The starting design was an antibody Fv modelled against the C-terminal domain of a CdiA tRNA nuclease from Uliginosibacterium sp.

Target: MYDIKTVKGKNGVYQNIRESLKKGQPDRFIIDGDYGGLTRELLDSEIARLERNGRSPTEIIAILGDGSIIYWP

Starting design: VH: QVQLQQSGPELVRPGVSVKISCKGSGYTFTDYALHWVKQSHAKSLEWIGVFIPIIGKANYNQKFKGRATMTVDKSSSTAYMELARLTSEDSAIYYCARQPLEPKSGHVIDYWGQGTSVTVSS VL: DIVLTQSPASLAVSLGQRATISCRASESPNENGRNQYNWFQQKPGQPPKLLISATSKLGSGVPARFIGSGSGTDFSLNIHPVEEDDTAMYFCQQNHNFTFTFGGGTKLEIK

The predicted pose of the binder on its target:
């Protein structure tokens, strides 16, 4: 199932996902980045940061600041 | 077992609004996104938008943005779509349809409501 | 926005023969498999029903005589052998993330 996170700062995607993965919780996420103005570019760079640090989410549904709703990868 | 039960036919005058309901049963309502689709008299299908109940967020086809409003009451597993400032061009059958949130289920509409007929006449 | 151009608009096919319906997308988005092409069948007086997903995957309870194929921007639905019960509208549909686009539809009649 999905872990649901609301993110508002530039590091919110990385921090929230890292903390969930460290706890062994679900590896699928819904990221509400609407209010915080999340972009696809920022989402991709934050996940790349997770991957460089040895953590990999399986699936993300992200709500971006422009209102679009996307899948990652 | 799975049902998306839509409200009954609507006959309305131009310039008013209509609000259509779609009640989901036989499945976990918050595991799905809900789409609204218009089918004109010429049978063409037109996407209105999507609502994701678990997070309360919507995305609209630009053509309907500002006229269509999608909402959900999670406690009753019921979705609503309100269309404002109706004209004769809005006379159509309106469907709700569900899409699994999880990608391994196909990323596709797997069930449609029965449709709600809206007739706009003077 | 992706435009789906479906052809023909109508098709009359003899019982037992092959029906071929084509769908062309205006572009093919470069996404990690999140762009899918689907086919829906709508019999008279009924809502649409999923027929084929992800280009070629049969929907639940759909007989194997329905064959979806395609790649890039060109997709097709083949029905062989055509049966009386296949009288319906057929729609191709594309989803990119949570955004949908429909083709104009093809009316199939059995002559």
């Amino acid at each position: 199932m999905y872990d649901i996170k609301t993110v508002k700062g530039k590091n919110g995607v990385y921090q929230n996902i890292r903390e969930s993965l460290k706890k062994g919780q679900p590896d699928r996420f819904i990221i509400d980045g609407d209010y915080g103005g999340l972009t696809r570019e920022l989402l991709d760079s934050e996940i790349a940061r997770l991957e460089r640090n040895g953590r990999s989410p399986t699936e993300i549904i992200a709500i971006l600041g422009d209102g679009s709703i996307i899948y990652w990868p | 077992q799975v049902q998306l039960q839509q409200s009954g036919p609507e006959l309305v005058r131009p310039g008013v609004s209509v609000k259509i309901s779609c009640k989901g049963s036989g499945y976990t309502f918050t595991d799905y996104a809900l789409h609204w689709v218009k089918q004109s008299h010429a049978k063409s299908l037109e996407w209105i938008g999507v609502f994701i109940p678990i997070i309360g967020k919507a995305n609209y086809n630009q053509k309907f943005k500002g006229r269509a409003t999608m909402t959900v009451d999670k406690s009753s597993s019921t979705a609503y779509m309100e269309l404002a400032r109706l004209t004769s061009e809005d006379s159509a059958i309106y469907y709700c349809a569900r899409q699994p949130l999880e990608p391994k289920s196909g990323h596709v509409i797997d069930y449609w409501g029965q449709g709600t007929s809206v007739t706009v006449s003077s | 926005d992706i435009v789906l151009t479906q052809s023909p608009a109508s098709l009359a096919v003899s019982l037992g023969q092959r029906a071929t319906i084509s769908c062309r997308a205006s572009e093919s988005p470069n996404e990690n498999g999140r762009n899918q092409y689907n086919w829906f069948q709508q019999k008279p007086g009924q809502p649409p029903k999923l027929l084929i997903s992800a280009t070629s995957k049969l929907g639940s309870g759909v007989p194997a005589r329905f064959i979806g194929s395609g790649s890039g921007t060109d997709f097709s639905l083949n029905i062989h052998p055509v049966e009386e019960d296949d009288t319906a509208m057929y729609f191709c549909q594309q989803n990119h993330n949570f955004t949908f686009t429909f083709g104009g539809g093809t009316k199939l009649e059995i002559k």

Numbering is sequential along each chain; binder residues are marked VH or VL, and unmarked ones are the target's. All structures and binding changes here were predicted by computation, and none was confirmed by measurement.

The Fv sat across the target's strands. CDR-H2 covered Ile4, Ile30, Ile63 and Ile69, with VH Lys57 reaching Asp32 and Asp34. CDR-H3 ran past Tyr2, Glu59, Ile61 and Tyr71, while VL met the stretch from Ile69 to Pro73. Each candidate was built on and compared with the best design so far, called the reference.

With VH Lys57Asp plus VL Asn97Asp, the interface was predicted to bind worse. VL Asp97 gained a salt bridge to Arg40, but VH Asp57 gave up the lysine's bridges to Asp32 and Asp34. Putting an acid near two others plausibly outweighed the gain.

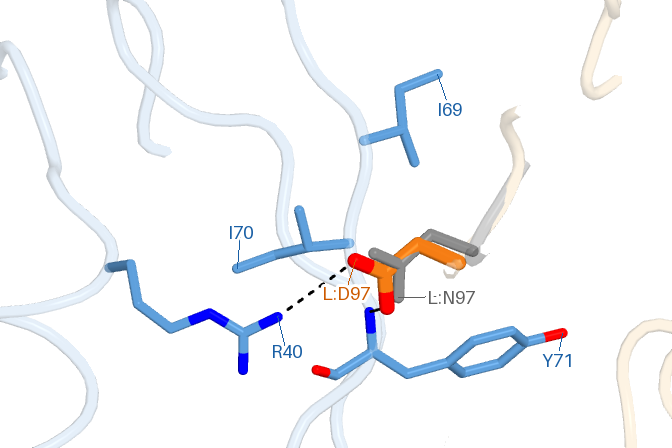
VL Asn97Asp beside Arg40, Ile70 and Tyr71, with the old side chain gray, the new one orange and the target blue. These views use one predicted model apiece and draw its polar contacts as dashes; the text goes by what most predictions agree on, which may be fewer bonds.

Under VH Lys57Phe and VH Pro100Ser, expected affinity fell sharply. No reliable binding arrangement emerged. Phenylalanine could not replace the lysine's salt bridges, and losing a proline that only brushed Tyr71 may have loosened CDR-H3, but either could have been responsible.

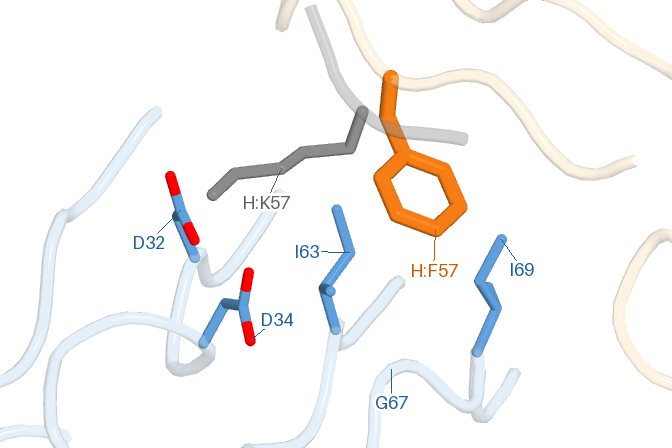
VH Lys57Phe near Asp32, Asp34 and Ile63.

The candidate with VH Ile52Tyr and VH Glu102Ile was predicted to perform far worse than the reference. The original residues had rested against Ile69 and Tyr2, respectively. The new complex was too uncertain to show which replacement did the damage.

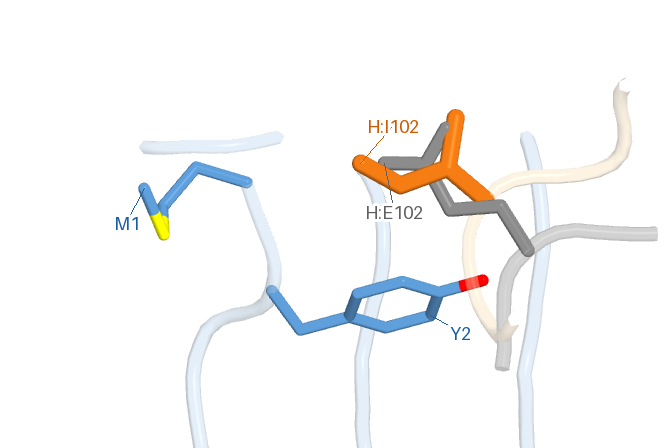
VH Glu102Ile near Met1 and Tyr2.

For VL Asn97Trp, modelled binding was weaker. Tryptophan lay against Ile70 and Tyr71 but lost the asparagine's hydrogen bond to the Tyr71 backbone. Extra surface apparently did not make up for that polar contact.

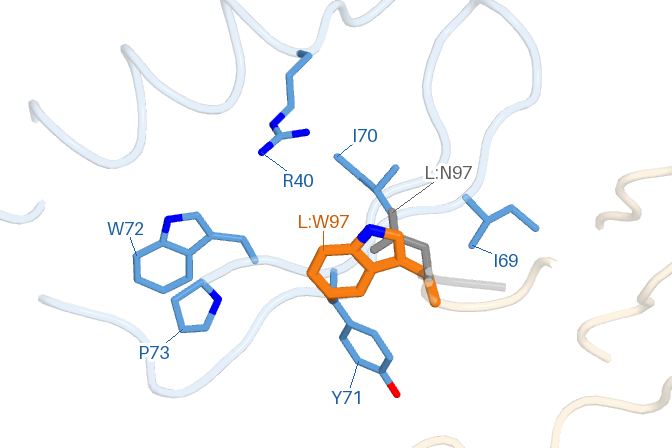
VL Asn97Trp beside Ile70 and Tyr71.

Under VH Asn59Tyr, predicted affinity dropped steeply. Asparagine had sat against Ile69, whereas the tyrosine candidate found no dependable fit. A large ring may simply have been too much for that space.

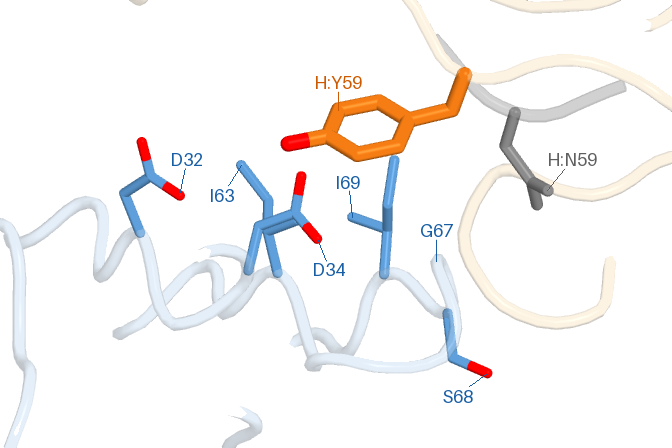
VH Asn59Tyr near Gly67, Ser68 and Ile69.

VH Pro103Leu with VH Lys104Leu was computed to outperform the reference. The proline had only leaned on Glu59; VH Leu103 also reached Tyr71 and hydrogen-bonded to Glu59 through its backbone, which has the NH that proline lacks. VH Leu104 grazed Arg28 and Glu59, where lysine had made no lasting contact, and VH Glu102 gained a backbone hydrogen bond to Tyr2. The contacts pointed toward VH Leu103, though neither change was tested alone. Both were carried forward.

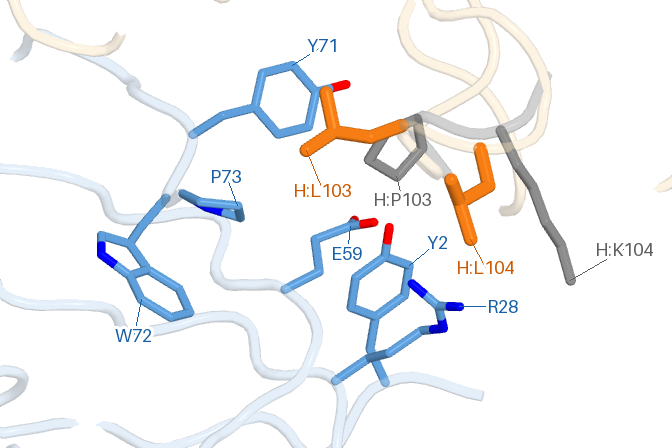
VH Pro103Leu and VH Lys104Leu near Arg28, Glu59 and Tyr71.

With VH Asn59Tyr and VH Glu102Asp, the interface was expected to bind far worse. No trustworthy complex formed. VH Glu102 had contacted Tyr2 and Arg28, but the tyrosine had already been very damaging alone, so this said little about the shorter acid.

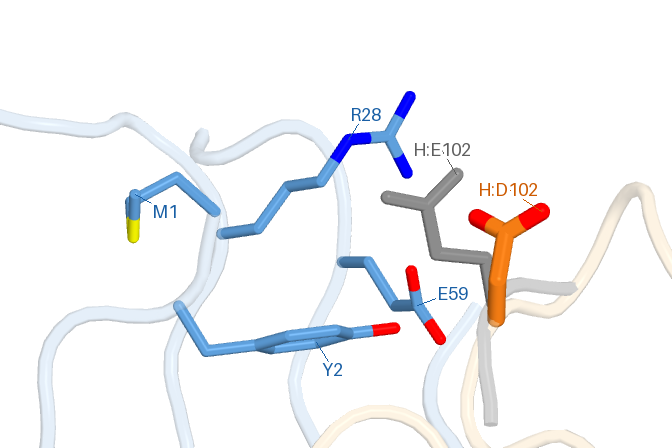
VH Glu102Asp near Tyr2, Arg28 and Glu59.

Under VH Ala58Gly and VL Asn97Asp, predicted affinity rose. VH Gly58 skimmed Gly67 and Ile69 just as alanine had. VL Asp97 kept the hydrogen bond to the Tyr71 backbone, added a salt bridge to Arg40 and nestled against Ile70 and Tyr71. The glycine could have contributed, but the result suggested that losing VH Lys57 had hurt the first candidate. This pair joined the reference.

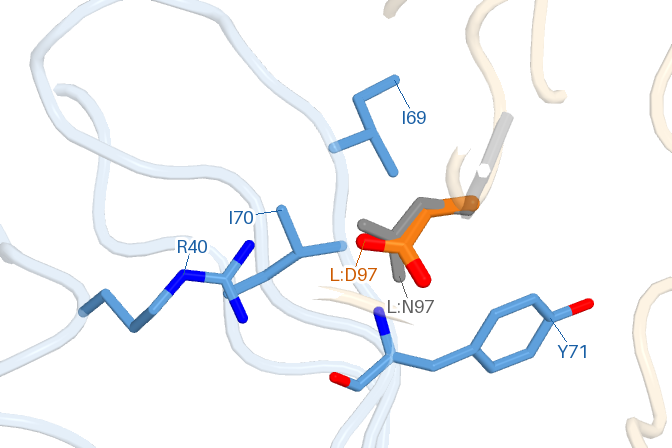
VL Asn97Asp with Arg40, Ile70 and Tyr71.

The VH Ile52Val and VH Leu103Glu candidate fared worse than the reference in the prediction. The shorter valine scarcely reached Ile69. VH Glu103 preserved the backbone hydrogen bond but brought a negative charge close to Glu59. Thinner packing and repulsion were both plausible costs.

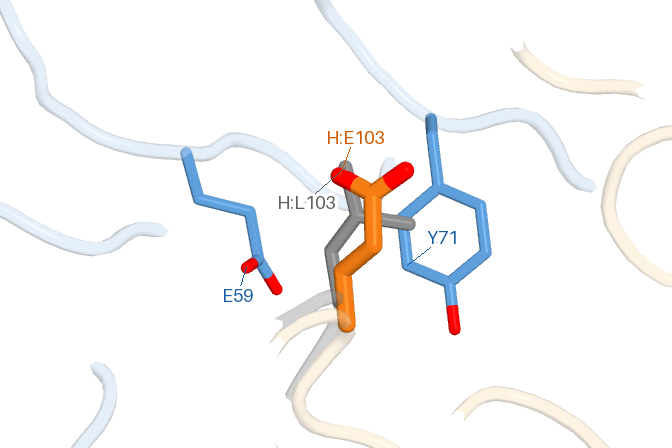
VH Leu103Glu beside Glu59 and Tyr71.

For VL Asp97Gln, the interface was predicted to bind less well. Glutamine retained the contacts with Ile70 and Tyr71, hydrogen bond included, but lost the Arg40 salt bridge. That suggested the negative charge was useful here.

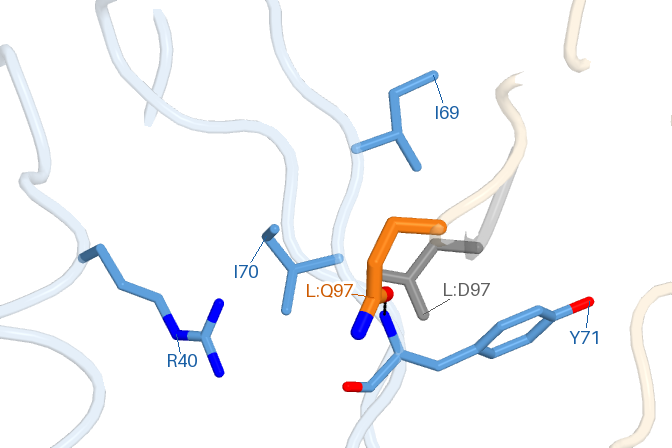
VL Asp97Gln near Arg40, Ile70 and Tyr71.

Under VH Ile52Gln, computed affinity went down a long way. Glutamine still met Ile69, but VH Ile55 shifted from Ile30 to Asp32, and VL Asp97 lost its salt bridge. A polar amide probably suited this greasy patch poorly.

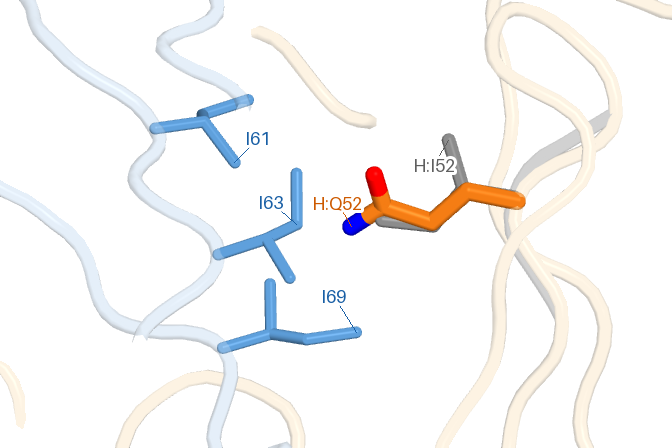
VH Ile52Gln among Ile61, Ile63 and Ile69.

VL Arg34His was predicted to perform on par with the reference. Histidine kept the arginine's hydrogen bond to the Pro73 backbone and added contact with Tyr71. Either side chain seemed adequate, and the change was not kept.

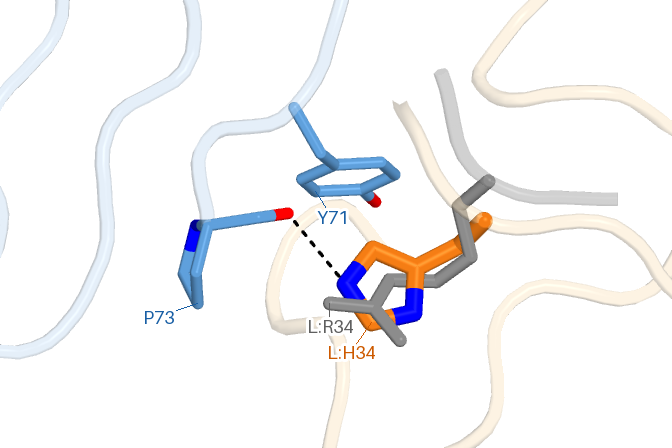
VL Arg34His beside Tyr71 and Pro73.

With VL Phe98Tyr, modelled binding was poorer. The ring still touched Ile61, Ile69 and Tyr71 and now reached Ile70, but VH Leu101 lost its backbone hydrogen bond to Tyr71. Accommodating a hydroxyl in this nonpolar site may have displaced its neighbors.

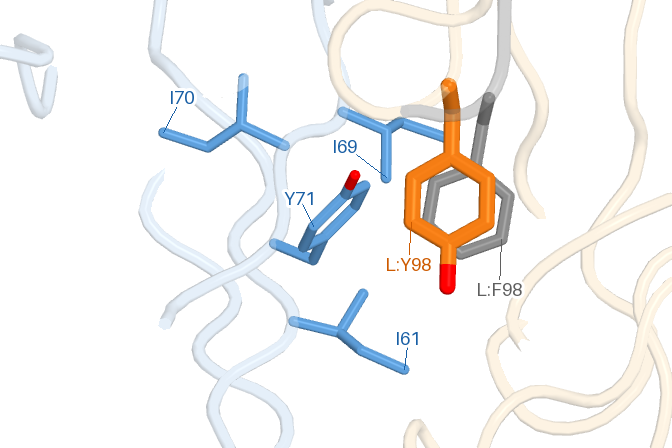
VL Phe98Tyr among Ile61, Ile69, Ile70 and Tyr71.

Under VH Ile52Ala and VH Glu102Tyr, expected affinity fell heavily. The complex could not be placed with confidence. Alanine offered little to cover Ile69, and tyrosine could not make the salt bridge that VH Glu102 had formed with Arg28, so both were suspects.

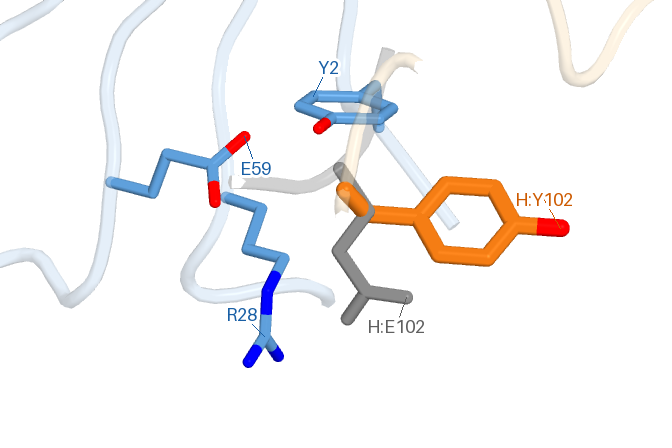
VH Glu102Tyr, laid onto the earlier design's pose, near Tyr2, Arg28 and Glu59.

The candidate with VH Asn59Leu and VL Asn32Trp roughly matched the reference in the prediction. Leucine added Ser68 to the existing Ile69 contact, and tryptophan settled against Ile70 and Arg40, which asparagine had only grazed. However, the VL Asp97 bridge to Arg40 disappeared, so gains and losses may have cancelled. Neither change was kept.

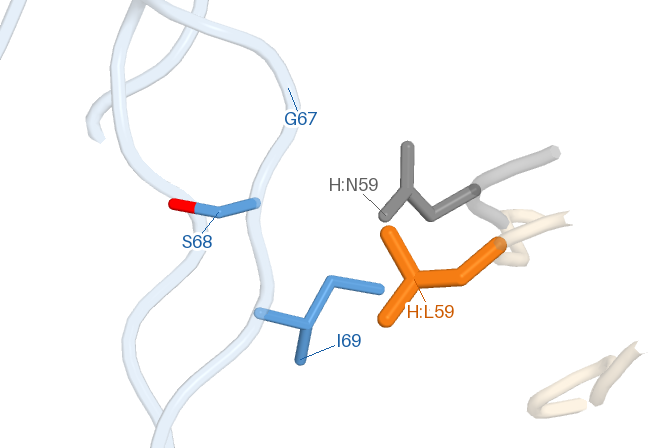
VH Asn59Leu beside Gly67, Ser68 and Ile69.

For VH Leu103Ile, the interface was computed to bind about the same. Isoleucine preserved the backbone hydrogen bond to Glu59 and the contact with Tyr71, so branching seemed to matter little here. Leucine stayed.

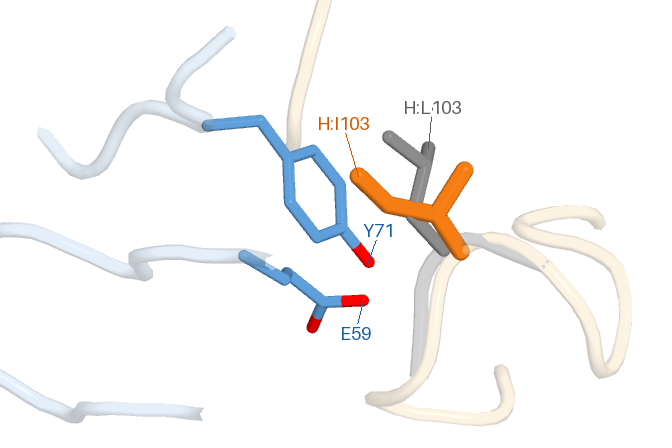
VH Leu103Ile beside Glu59 and Tyr71.

Under VH Ile52Leu, predicted affinity went up. Leucine lay against Ile69 as isoleucine had, while nearby VH Ile54 gained contact with Ile30. The same nonpolar bulk in a different shape may have let CDR-H2 seat better, though the contacts explained little more. The change was kept.

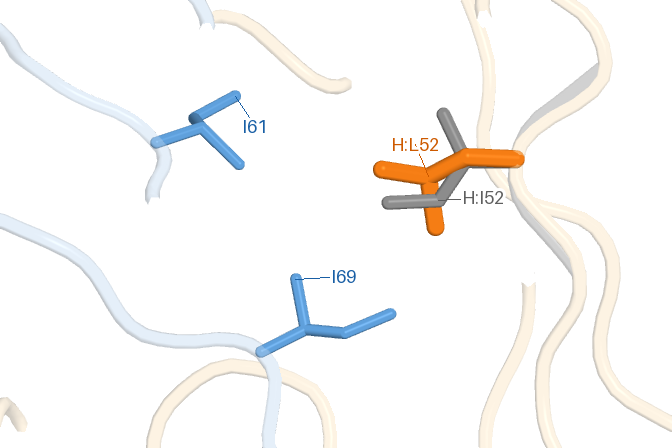
VH Ile52Leu beside Ile61 and Ile69.

That candidate was the best overall, with a confidently modelled interface and far better predicted binding than the start. It carried VH Ile52Leu, VH Ala58Gly, VH Pro103Leu, VH Lys104Leu and VL Asn97Asp.

Final design: VH: QVQLQQSGPELVRPGVSVKISCKGSGYTFTDYALHWVKQSHAKSLEWIGVFLPIIGKGNYNQKFKGRATMTVDKSSSTAYMELARLTSEDSAIYYCARQPLELLSGHVIDYWGQGTSVTVSS VL: DIVLTQSPASLAVSLGQRATISCRASESPNENGRNQYNWFQQKPGQPPKLLISATSKLGSGVPARFIGSGSGTDFSLNIHPVEEDDTAMYFCQQNHDFTFTFGGGTKLEIK

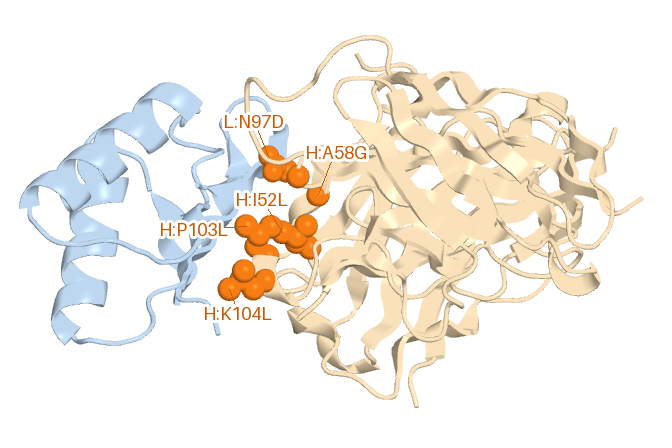
The whole final complex, with the target pale blue, the binder pale orange and side chains that differ from the start as orange spheres.

For this target, the predictions favored nonpolar cover over the isoleucine-rich face: VH Leu52 on Ile69, VH Ile54 and VH Ile55 around Ile4, Ile30 and Ile63, and VL Phe98 against Ile61, Ile69 and Tyr71. They also favored CDR-H3 backbone hydrogen bonds to Tyr2, Glu59 and Tyr71, made by VH Leu101, VH Glu102 and a leucine or isoleucine at VH 103.

Around that core, they favored complementary charges, with VH Lys57 facing Asp32 and Asp34 and VH Glu102 facing Arg28, although neither was changed alone. Aspartate was preferred at VL 97, where it hydrogen-bonded to the Tyr71 backbone; its Arg40 bridge came and went and was not seen in the final model.

The clearest things to avoid were glutamine at VH 52, tyrosine at VH 59 or VL 98, and tryptophan or glutamine at VL 97. On the weaker evidence of paired changes, the predictions also argued against shrinking VH 52 or placing acids at VH 57 and VH 103, next to the target's own.